Minibinder edits against a HAD family phosphatase

The target is a HAD family phosphatase from Puniceicoccales.

Target sequence: MSSNSFQAIQAVIFDMDGLLLDTERLFMAAYQQAANELGLDFPEELYQSMIGHRADSSQQILRDGIAVGEHADEIIDAARRYYYTAIETKGIPLRPGVEETIEYCEREGLPMAVATSTHKALALIKLKHVGLLDRFTAVVSGDEVEHGKPAPDIYLAAGKLLDIDITRCVVLEDSPPGLKAARAAGALAIFIPDLLPDSDDTRAIAKHVYYSLNDFLEAFKKGRVGVK

Starting binder sequence: MNMTKEELKEKVDEILKEAREAIKKAYAGNSDELKEEWNELANVFLRYLMGYAILNPGKEDRDFALKLFNILMKYDKKVRS

Predicted starting complex, target first:
């Protein structure tokens, strides 16, 4: 029996926010509300530039912003309050196709991990809250690695915790830093757009785009993920 | 909700006291009924932990939240076993 690296996928690694959890729009709205209270605009493009980075990098992007930089700490603090209020009143919704994708991986005996820029405590709490934590073999968080996305550290760590060659893993991501991290680690990087649109930059990083987890899952079931 | 660190700590202490009593009841009685009571308490605990973790991003506070989460998971394993 001949083997092909794409036909021998051995694990699936998920980003959390914007991929499993439908939370990026809530956080963007929270930042926009925080800035608006100070009479400042918070363009969608500014929030988009922060997506996929862990907190220290995201905060530096804000501090370096010309219009908002002097108020960055104040905006960050207020955005956290608005974000928490939104979660308390609306809950944390899952992205479409999450349950179906996880169920498929379980039936096929494919181990799963989460690799998130969010720090460990909040990542575990969110995943437990939505009933997903026990479904994953491993969770790797941004504060557990020396270099956050776009460095490959978090995906290399996920492969190690799974005890699976990272080149045999599919990574599902909604962000350019995450896609770059996955590619740099040697994983099959799959873009599932959320808040960030498909672009020339994302196509240069990830050759495979599915506009939903359901679309990814249909291709995955047919053995067509990563096939030219 | 603008919960202070001290207010959140008080809520966590109350929940840990209730968790201890729920575990004590589970060992003395019918575990199926007490699993449901535990699930309700655990959900309240998780909501306070989430608020704490979001609103208190410093390393010391993240470490504290993780410690409390691990205590929750330890109790969760005991109730389920």
């Amino acid at each position: 029996m001949s083997s092909n690296s794409f036909q021998a996928i051995q694990a699936v690694i998920f980003d959390m926010d914007g991929l499993l959890l439908d939370t990026e729009r809530l956080f963007m709205a929270a930042y926009q509300q925080a800035a608006n209270e100070l009479g400042l605009d918070f363009p969608e493009e500014l929030y988009q530039s922060m997506i996929g980075h862990r907190a220290d990098s995201s905060q530096q992007i804000l501090r370096d912003g010309i219009a908002v930089g002097e108020h960055a700490d104040e905006i960050i603090d207020a955005a956290r309050r608005y974000y928490y209020t939104a979660i308390e009143t609306k809950g944390i919704p899952l992205r479409p196709g999450v349950e179906e994708t996880i169920e498929y991986c379980e039936r096929e005996g494919l181990p799963m991990a989460v690799a998130t820029s969010t720090h460990k405590a909040l990542a575990l709490i969110k995943l437990k809250h939505v009933g997903l934590l026990d479904r994953f073999t491993a969770v790797v968080s941004g504060d557990e690695v020396e270099h956050g996305k776009p460095a490959p550290d978090i995906y290399l760590a996920a492969g190690k915790l799974l005890d699976i060659d990272i080149t045999r893993c599919v990574v599902l991501e909604d962000s350019p830093p995450g896609l770059k991290a996955a590619r740099a680690a040697g994983a099959l990087a799959i873009f599932i757009p959320d808040l960030l649109p498909d672009s020339d930059d994302t196509r240069a990083i990830a050759k495979h785009v599915y506009y939903s987890l359901n679309d990814f899952l249909e291709a995955f079931k047919k053995g067509r993920v990563g096939v030219k | 909700m603008n919960m202070t660190k001290e207010e959140l700590k008080e809520k966590v202490d109350e929940i840990l006291k209730e968790a201890r009593e729920a575990i004590k009841k589970a060992y003395a009685g019918n575990s199926d009924e007490l699993k449901e009571e535990w699930n309700e308490l655990a959900n309240v605990f998780l909501r306070y932990l989430m608020g704490y973790a979001i609103l208190n991003p410093g390393k010391e506070d993240r470490d504290f939240a993780l410690k409390l989460f691990n205590i929750l998971m330890k109790y969760d394993k005991k109730v389920r076993s």

All structures and binding effects here are computed, not measured, and may be mistaken.

1. With binder asparagine 2 to arginine and phenylalanine 69 to aspartate, the predicted binding outlook is strongly negative. In the starting design, Asn2 only grazes target Arg81, while Phe69, on helix 3, rests against target Leu124, Ile125, Lys128 and Leu133. The variant cannot be placed reliably on the target. Putting a charge into that largely nonpolar patch is the likelier cause, though neither edit is tested alone.

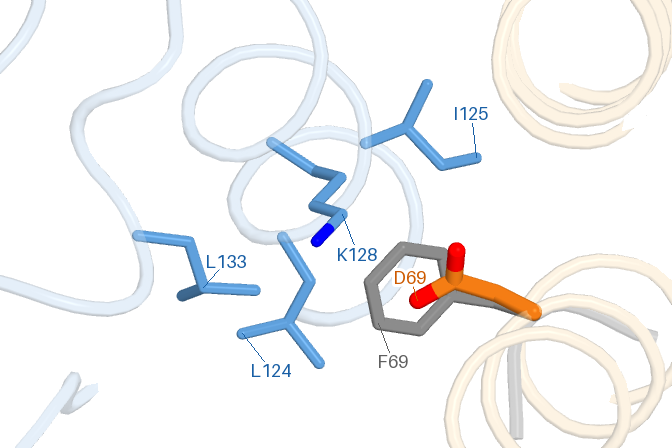
Phenylalanine 69 to aspartate, overlaid on the earlier pose, with the old side chain gray, the new one orange, and target Leu124, Ile125, Lys128 and Leu133 blue. Throughout, dashed lines are the polar contacts of just the one model drawn; some don't hold up in repeat predictions, and the text doesn't count them.

2. The computed call for methionine 50 to phenylalanine with proline 57 to tryptophan is a large loss. On helix 2, Phe50 keeps methionine's contacts with target Ile92 and Ile125, gives up His129, and adds Tyr84, Ile87, Leu122 and Lys126. In the following loop, Pro57 touches target Arg80, whereas Trp57 also reaches Ala55, His119 and Leu122. Despite touching more of the target, the bulky rings may disturb how the binder sits.

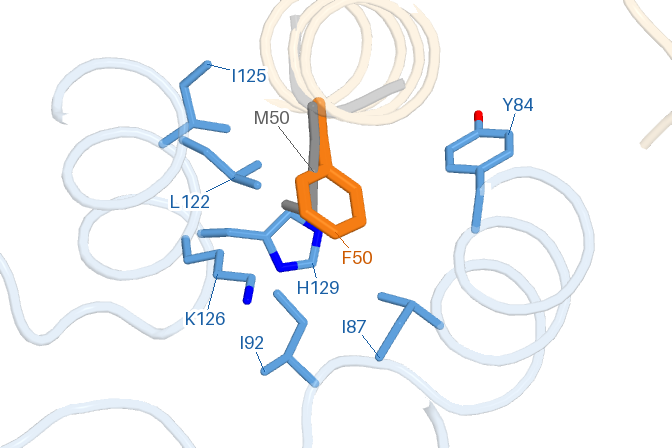
Methionine 50 to phenylalanine among target Tyr84, Ile87, Ile92, Ile125 and His129.

3. Methionine 50 to tyrosine is predicted to bind more loosely than the current lead, still the starting design. Like phenylalanine, Tyr50 keeps target Ile92 and Ile125 and trades His129 for Ile87, Leu122 and Lys126. This single edit suggests that the pocket suits a flexible chain better than a rigid ring.

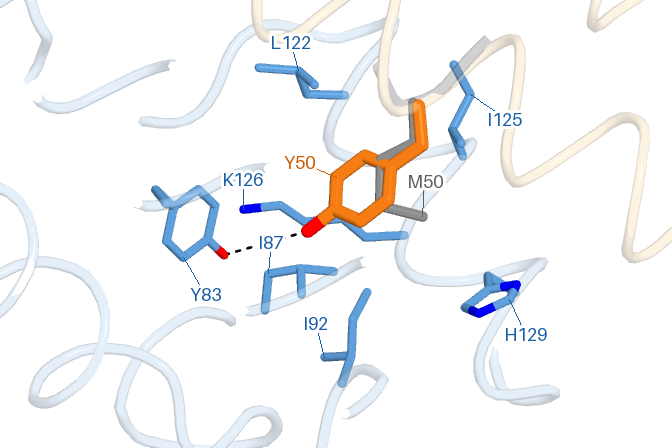
Methionine 50 to tyrosine beside target Ile87, Ile92, Ile125 and His129.

4. Here alanine 53 to proline with leucine 66 to alanine sharply lowers modelled binding. In the current lead, Ala53 meets target Leu122, and Leu66 lies against target Lys120 and Ala121. No dependable bound arrangement emerges for the variant. Proline could distort helix 2, and alanine could remove packing from helix 3, but their effects cannot be separated.

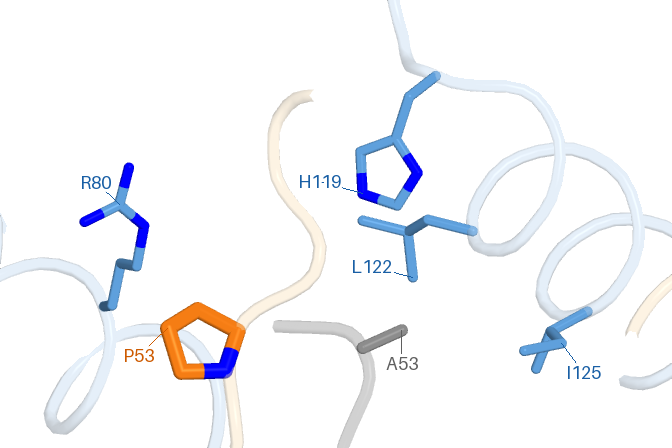
Alanine 53 to proline, overlaid on the earlier pose, near target Arg80, His119, Leu122 and Ile125.

5. Isoleucine 54 to glycine with leucine 66 to lysine makes predicted binding weaker. Ile54, on helix 2, nestles among target Arg80, Tyr83, Tyr84 and Leu122, while Gly54 offers only a backbone hydrogen bond to Arg80. Lys66 retains target Ala121 but loses Lys120. Elsewhere, binder Ala53, Pro57 and Arg62 lose contacts, and new hydrogen bonds to target His129 and Glu88 apparently do not compensate.

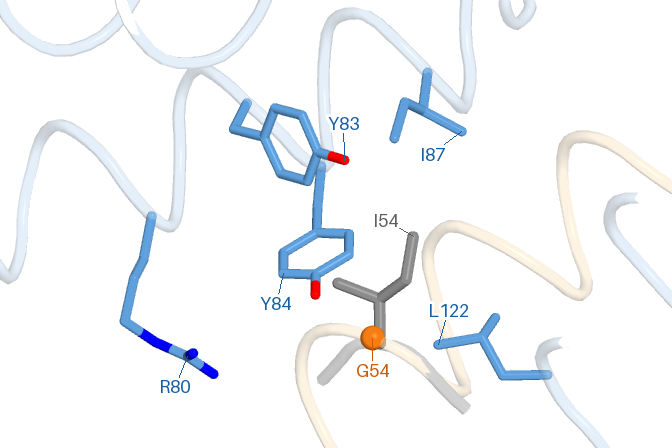
Isoleucine 54 to glycine beside target Arg80, Tyr83, Tyr84 and Leu122.

6. After glycine 51 to methionine and phenylalanine 69 to tryptophan, the binder is expected to roughly match the current lead in affinity. Met51 leans on target Tyr84, which glycine hardly reaches, and Trp69 covers the same patch as Phe69. Meanwhile, binder Leu55 loses target Tyr84, and binder Met73 loses target Lys128. Gains and losses may cancel, and neither edit is kept.

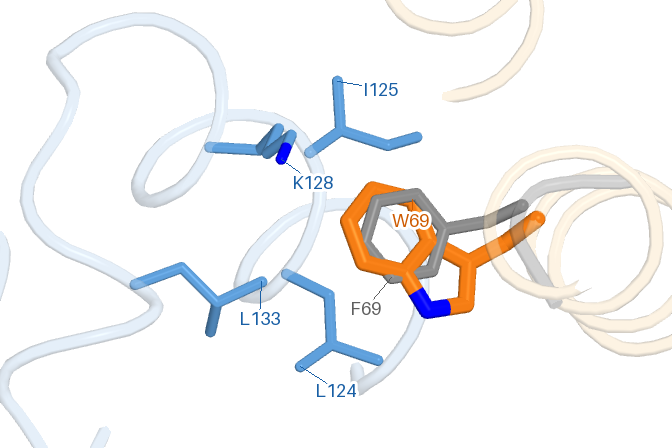
Phenylalanine 69 to tryptophan against target Leu124, Ile125, Lys128 and Leu133.

7. For arginine 20 to glutamate, the predicted outlook is positive, and the variant becomes the current lead. Position 20, on helix 1, makes no lasting contact with the target in either form. Elsewhere, binder Met73 gains packing against target Leu133, and binder Asp76 comes near the like-charged target Asp134. These mixed changes do not clearly explain the gain.

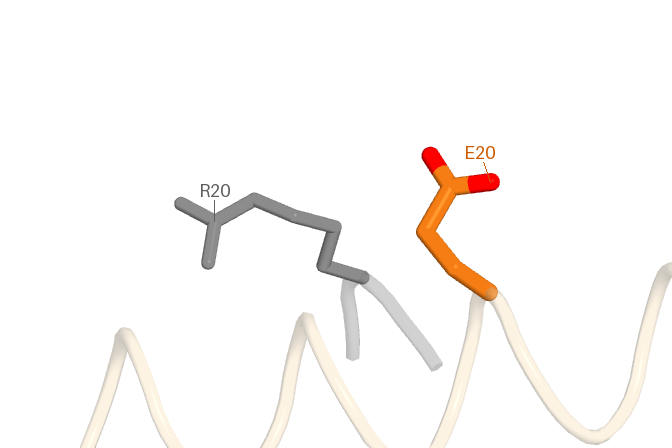
Arginine 20 to glutamate, with no target residue near enough to draw.

8. The computed call for tyrosine 52 to phenylalanine with arginine 62 to lysine is a loss. Neither residue at position 52 consistently touches the target. On helix 3, Lys62 still meets target His119 but lacks arginine's salt bridge to target Asp143. Binder Met50 also loses a contact with target Lys126, as does binder Ala53 with target Leu122. That thinner packing may contribute, but the responsible edit is unclear.

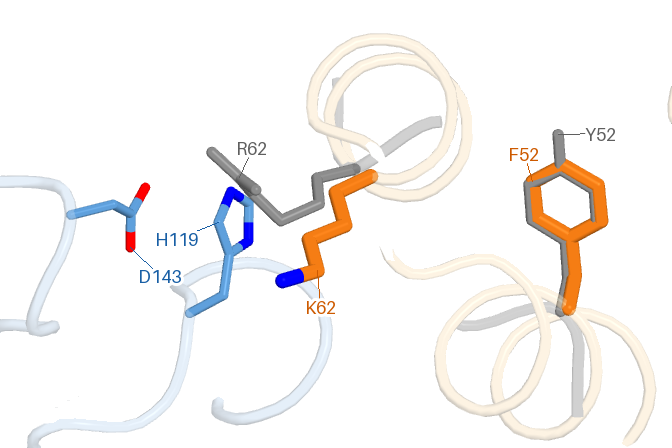
Arginine 62 to lysine and tyrosine 52 to phenylalanine, with target His119 and Asp143.

9. Asparagine 39 to aspartate with arginine 62 to asparagine is predicted to bind more tightly than the current lead, and both edits carry forward alongside Glu20. Position 39, on helix 2, has no stable target partner before or after. Asn62 stays against target His119 and adds a hydrogen bond to it, while the salt bridge to target Asp143 disappears. That bridge therefore seems dispensable. A short polar side chain may suit this spot, although Asp39 could also contribute.

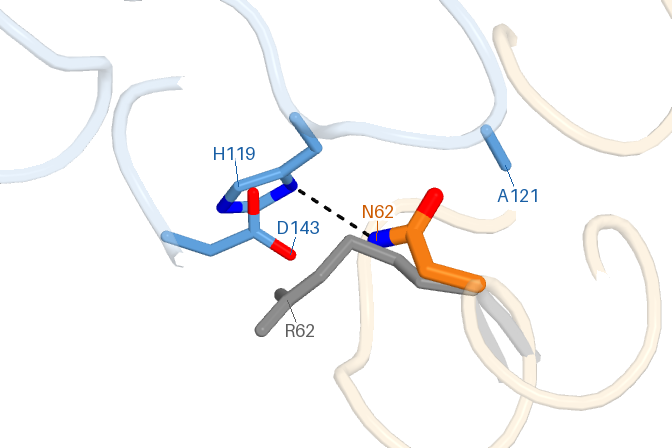
Arginine 62 to asparagine near target His119, Ala121 and Asp143.

10. Here proline 57 to aspartate with lysine 74 to serine lowers modelled binding. Asp57 keeps proline's contact with target Arg80 and adds a salt bridge to it, while position 74, on helix 3, has no persistent contact either way. The contacts do not account for the loss. Proline's restraint on the loop may be worth more than the charge pair, though Ser74 cannot be ruled out.

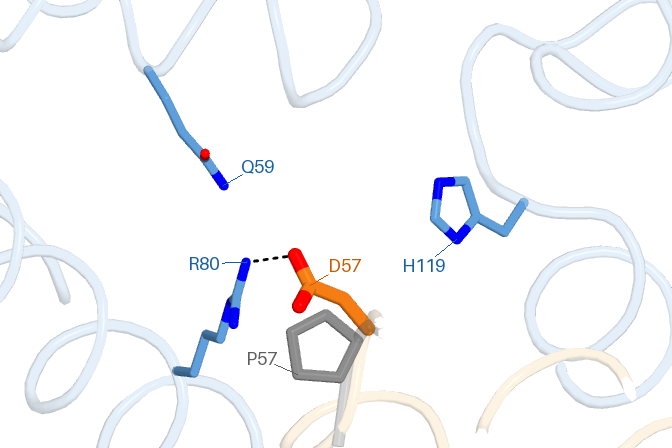
Proline 57 to aspartate near target Gln59, Arg80 and His119.

11. Isoleucine 54 to asparagine makes predicted binding much weaker. Packing against target Arg80, Tyr83, Tyr84 and Leu122 gives way to a hydrogen bond with the Arg80 backbone. Binder Leu46 and Arg47 gain contacts, but binder Leu66 loses target Lys120, and binder Met73 loses target Leu133. As with glycine, a hydrogen bond seems a poor substitute for nonpolar bulk in this tyrosine-lined site.

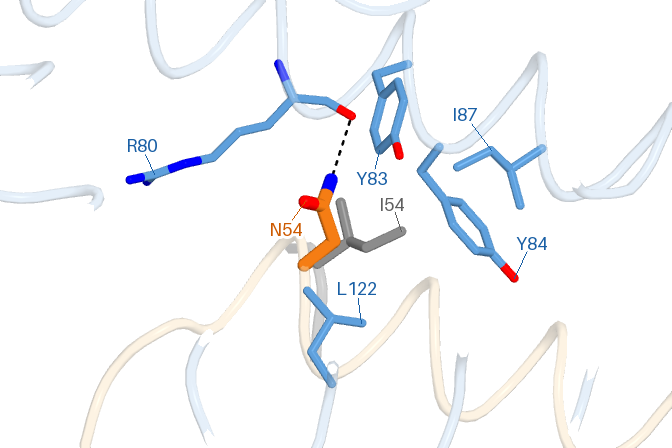
Isoleucine 54 to asparagine among target Arg80, Tyr83, Tyr84 and Leu122.

12. After leucine 46 to aspartate and alanine 53 to tryptophan, the binder is expected to lose much affinity relative to the current lead. Before these helix 2 edits, Leu46 lies on target Ile125 and Lys128, and Ala53 on target Leu122. Afterward, the binder's placement is uncertain. Aspartate may be costly to bury and tryptophan too large to fit, and either could disrupt the interface.

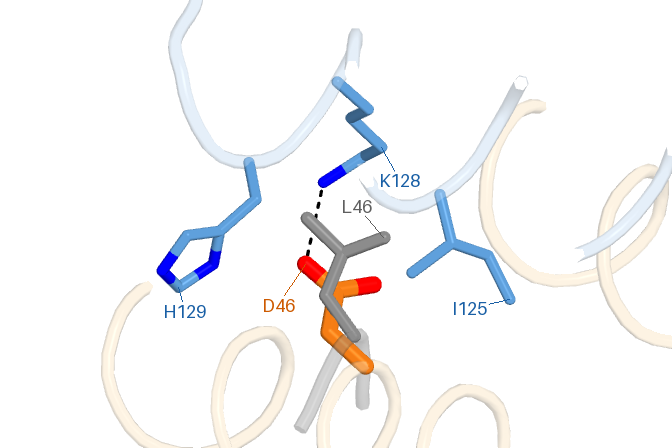
Leucine 46 to aspartate with target Ile125, Lys128 and His129.

13. For leucine 55 to lysine, the predicted outlook is strongly negative. Leu55, late in helix 2, spans target Arg80, Arg81 and Tyr84, but Lys55 keeps only Tyr84. Binder Ile54 and Pro57 also slip off target Arg80, although new contacts form with target His129 and Glu88. The two target arginines plausibly repel the added positive charge, whereas leucine can lie along their hydrocarbon stems.

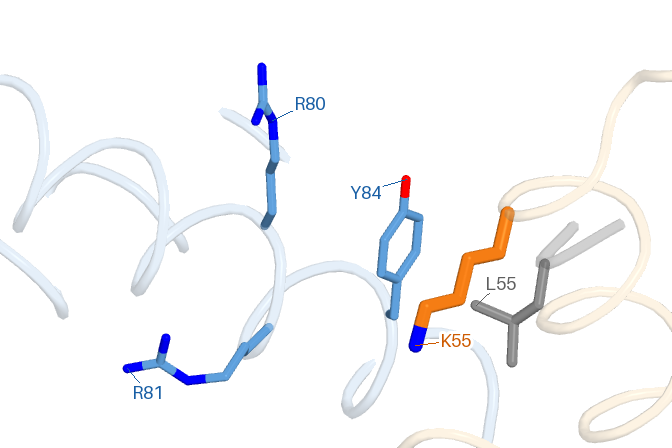
Leucine 55 to lysine beside target Arg80, Arg81 and Tyr84.

14. The computed call for proline 57 to valine is a loss. Both residues rest on target Arg80, so the contacts offer no explanation. With the edit made alone, the result supports the idea that proline holds the loop in a useful shape.

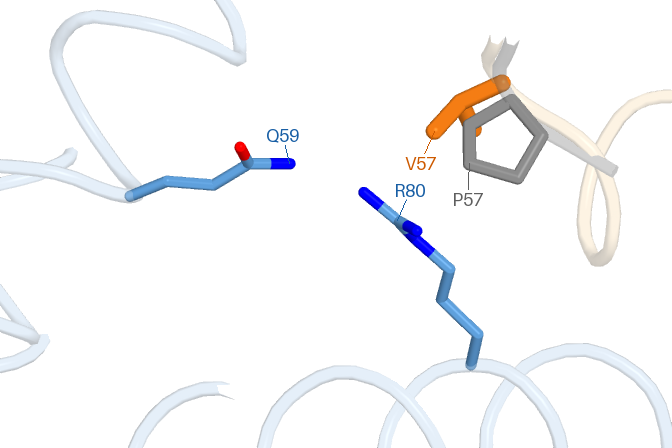
Proline 57 to valine near target Gln59 and Arg80.

15. Asparagine 62 to aspartate is predicted to bind about as tightly as the current lead and is not kept. Asp62 touches target His119 and Ala121, exchanging the His119 hydrogen bond for bonds to the backbone of target Lys120, Ala121 and Leu122. Aspartate generally suits the exposed backbone amides at the start of a helix. Here that benefit may be offset by the nearby negative charge of target Asp143 and by binder Met73 losing target Leu133.

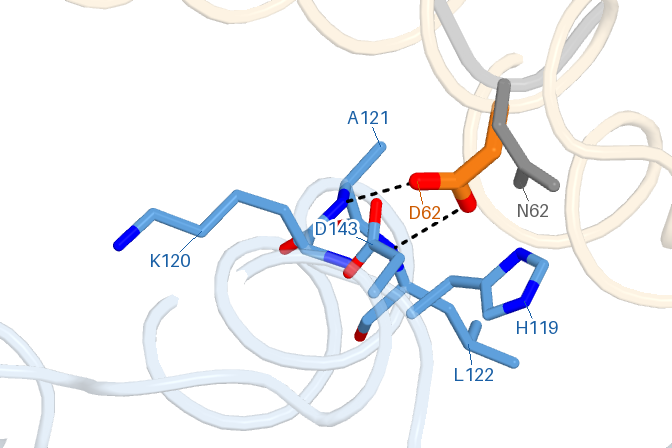
Asparagine 62 to aspartate with target His119, Lys120, Ala121, Leu122 and Asp143.

The best design overall is variant 9, carrying arginine 20 to glutamate, asparagine 39 to aspartate and arginine 62 to asparagine. It is predicted to bind far better than the starting design, and its interface is modelled with confidence.

Final binder sequence: MNMTKEELKEKVDEILKEAEEAIKKAYAGNSDELKEEWDELANVFLRYLMGYAILNPGKEDNDFALKLFNILMKYDKKVRS

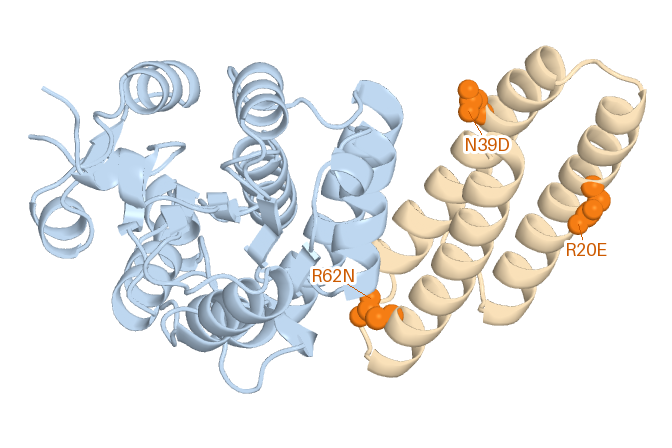
The final complex, with the target pale blue, the binder pale orange and the side chains that differ from the start as orange spheres.

Against this target, the predictions favor a nonpolar face on binder helices 2 and 3. Leu46, Leu49, a flexible Met50 and an aromatic residue at 69 surround target Ile125. A small Ala53 meets target Leu122, Ile54 and Leu55 cover the region around target Arg80 and Tyr84, and proline is preferred at 57. Binder Leu66 and Met73 extend the packing. Binder Arg47 and Asp76 form salt bridges with target Glu88 and Lys128, respectively, though their value is untested.

The predictions also favor a short polar residue at 62, beside target His119. Every retained edit makes the binder more negative, but added negative charge does not always help. The changes to avoid are rings at 50, loss of nonpolar bulk at 54, positive charge at 55 and replacement of Pro57. On the weaker evidence of paired edits, the same goes for aspartate at 46 or 69, proline or tryptophan at 53, and alanine or lysine at 66.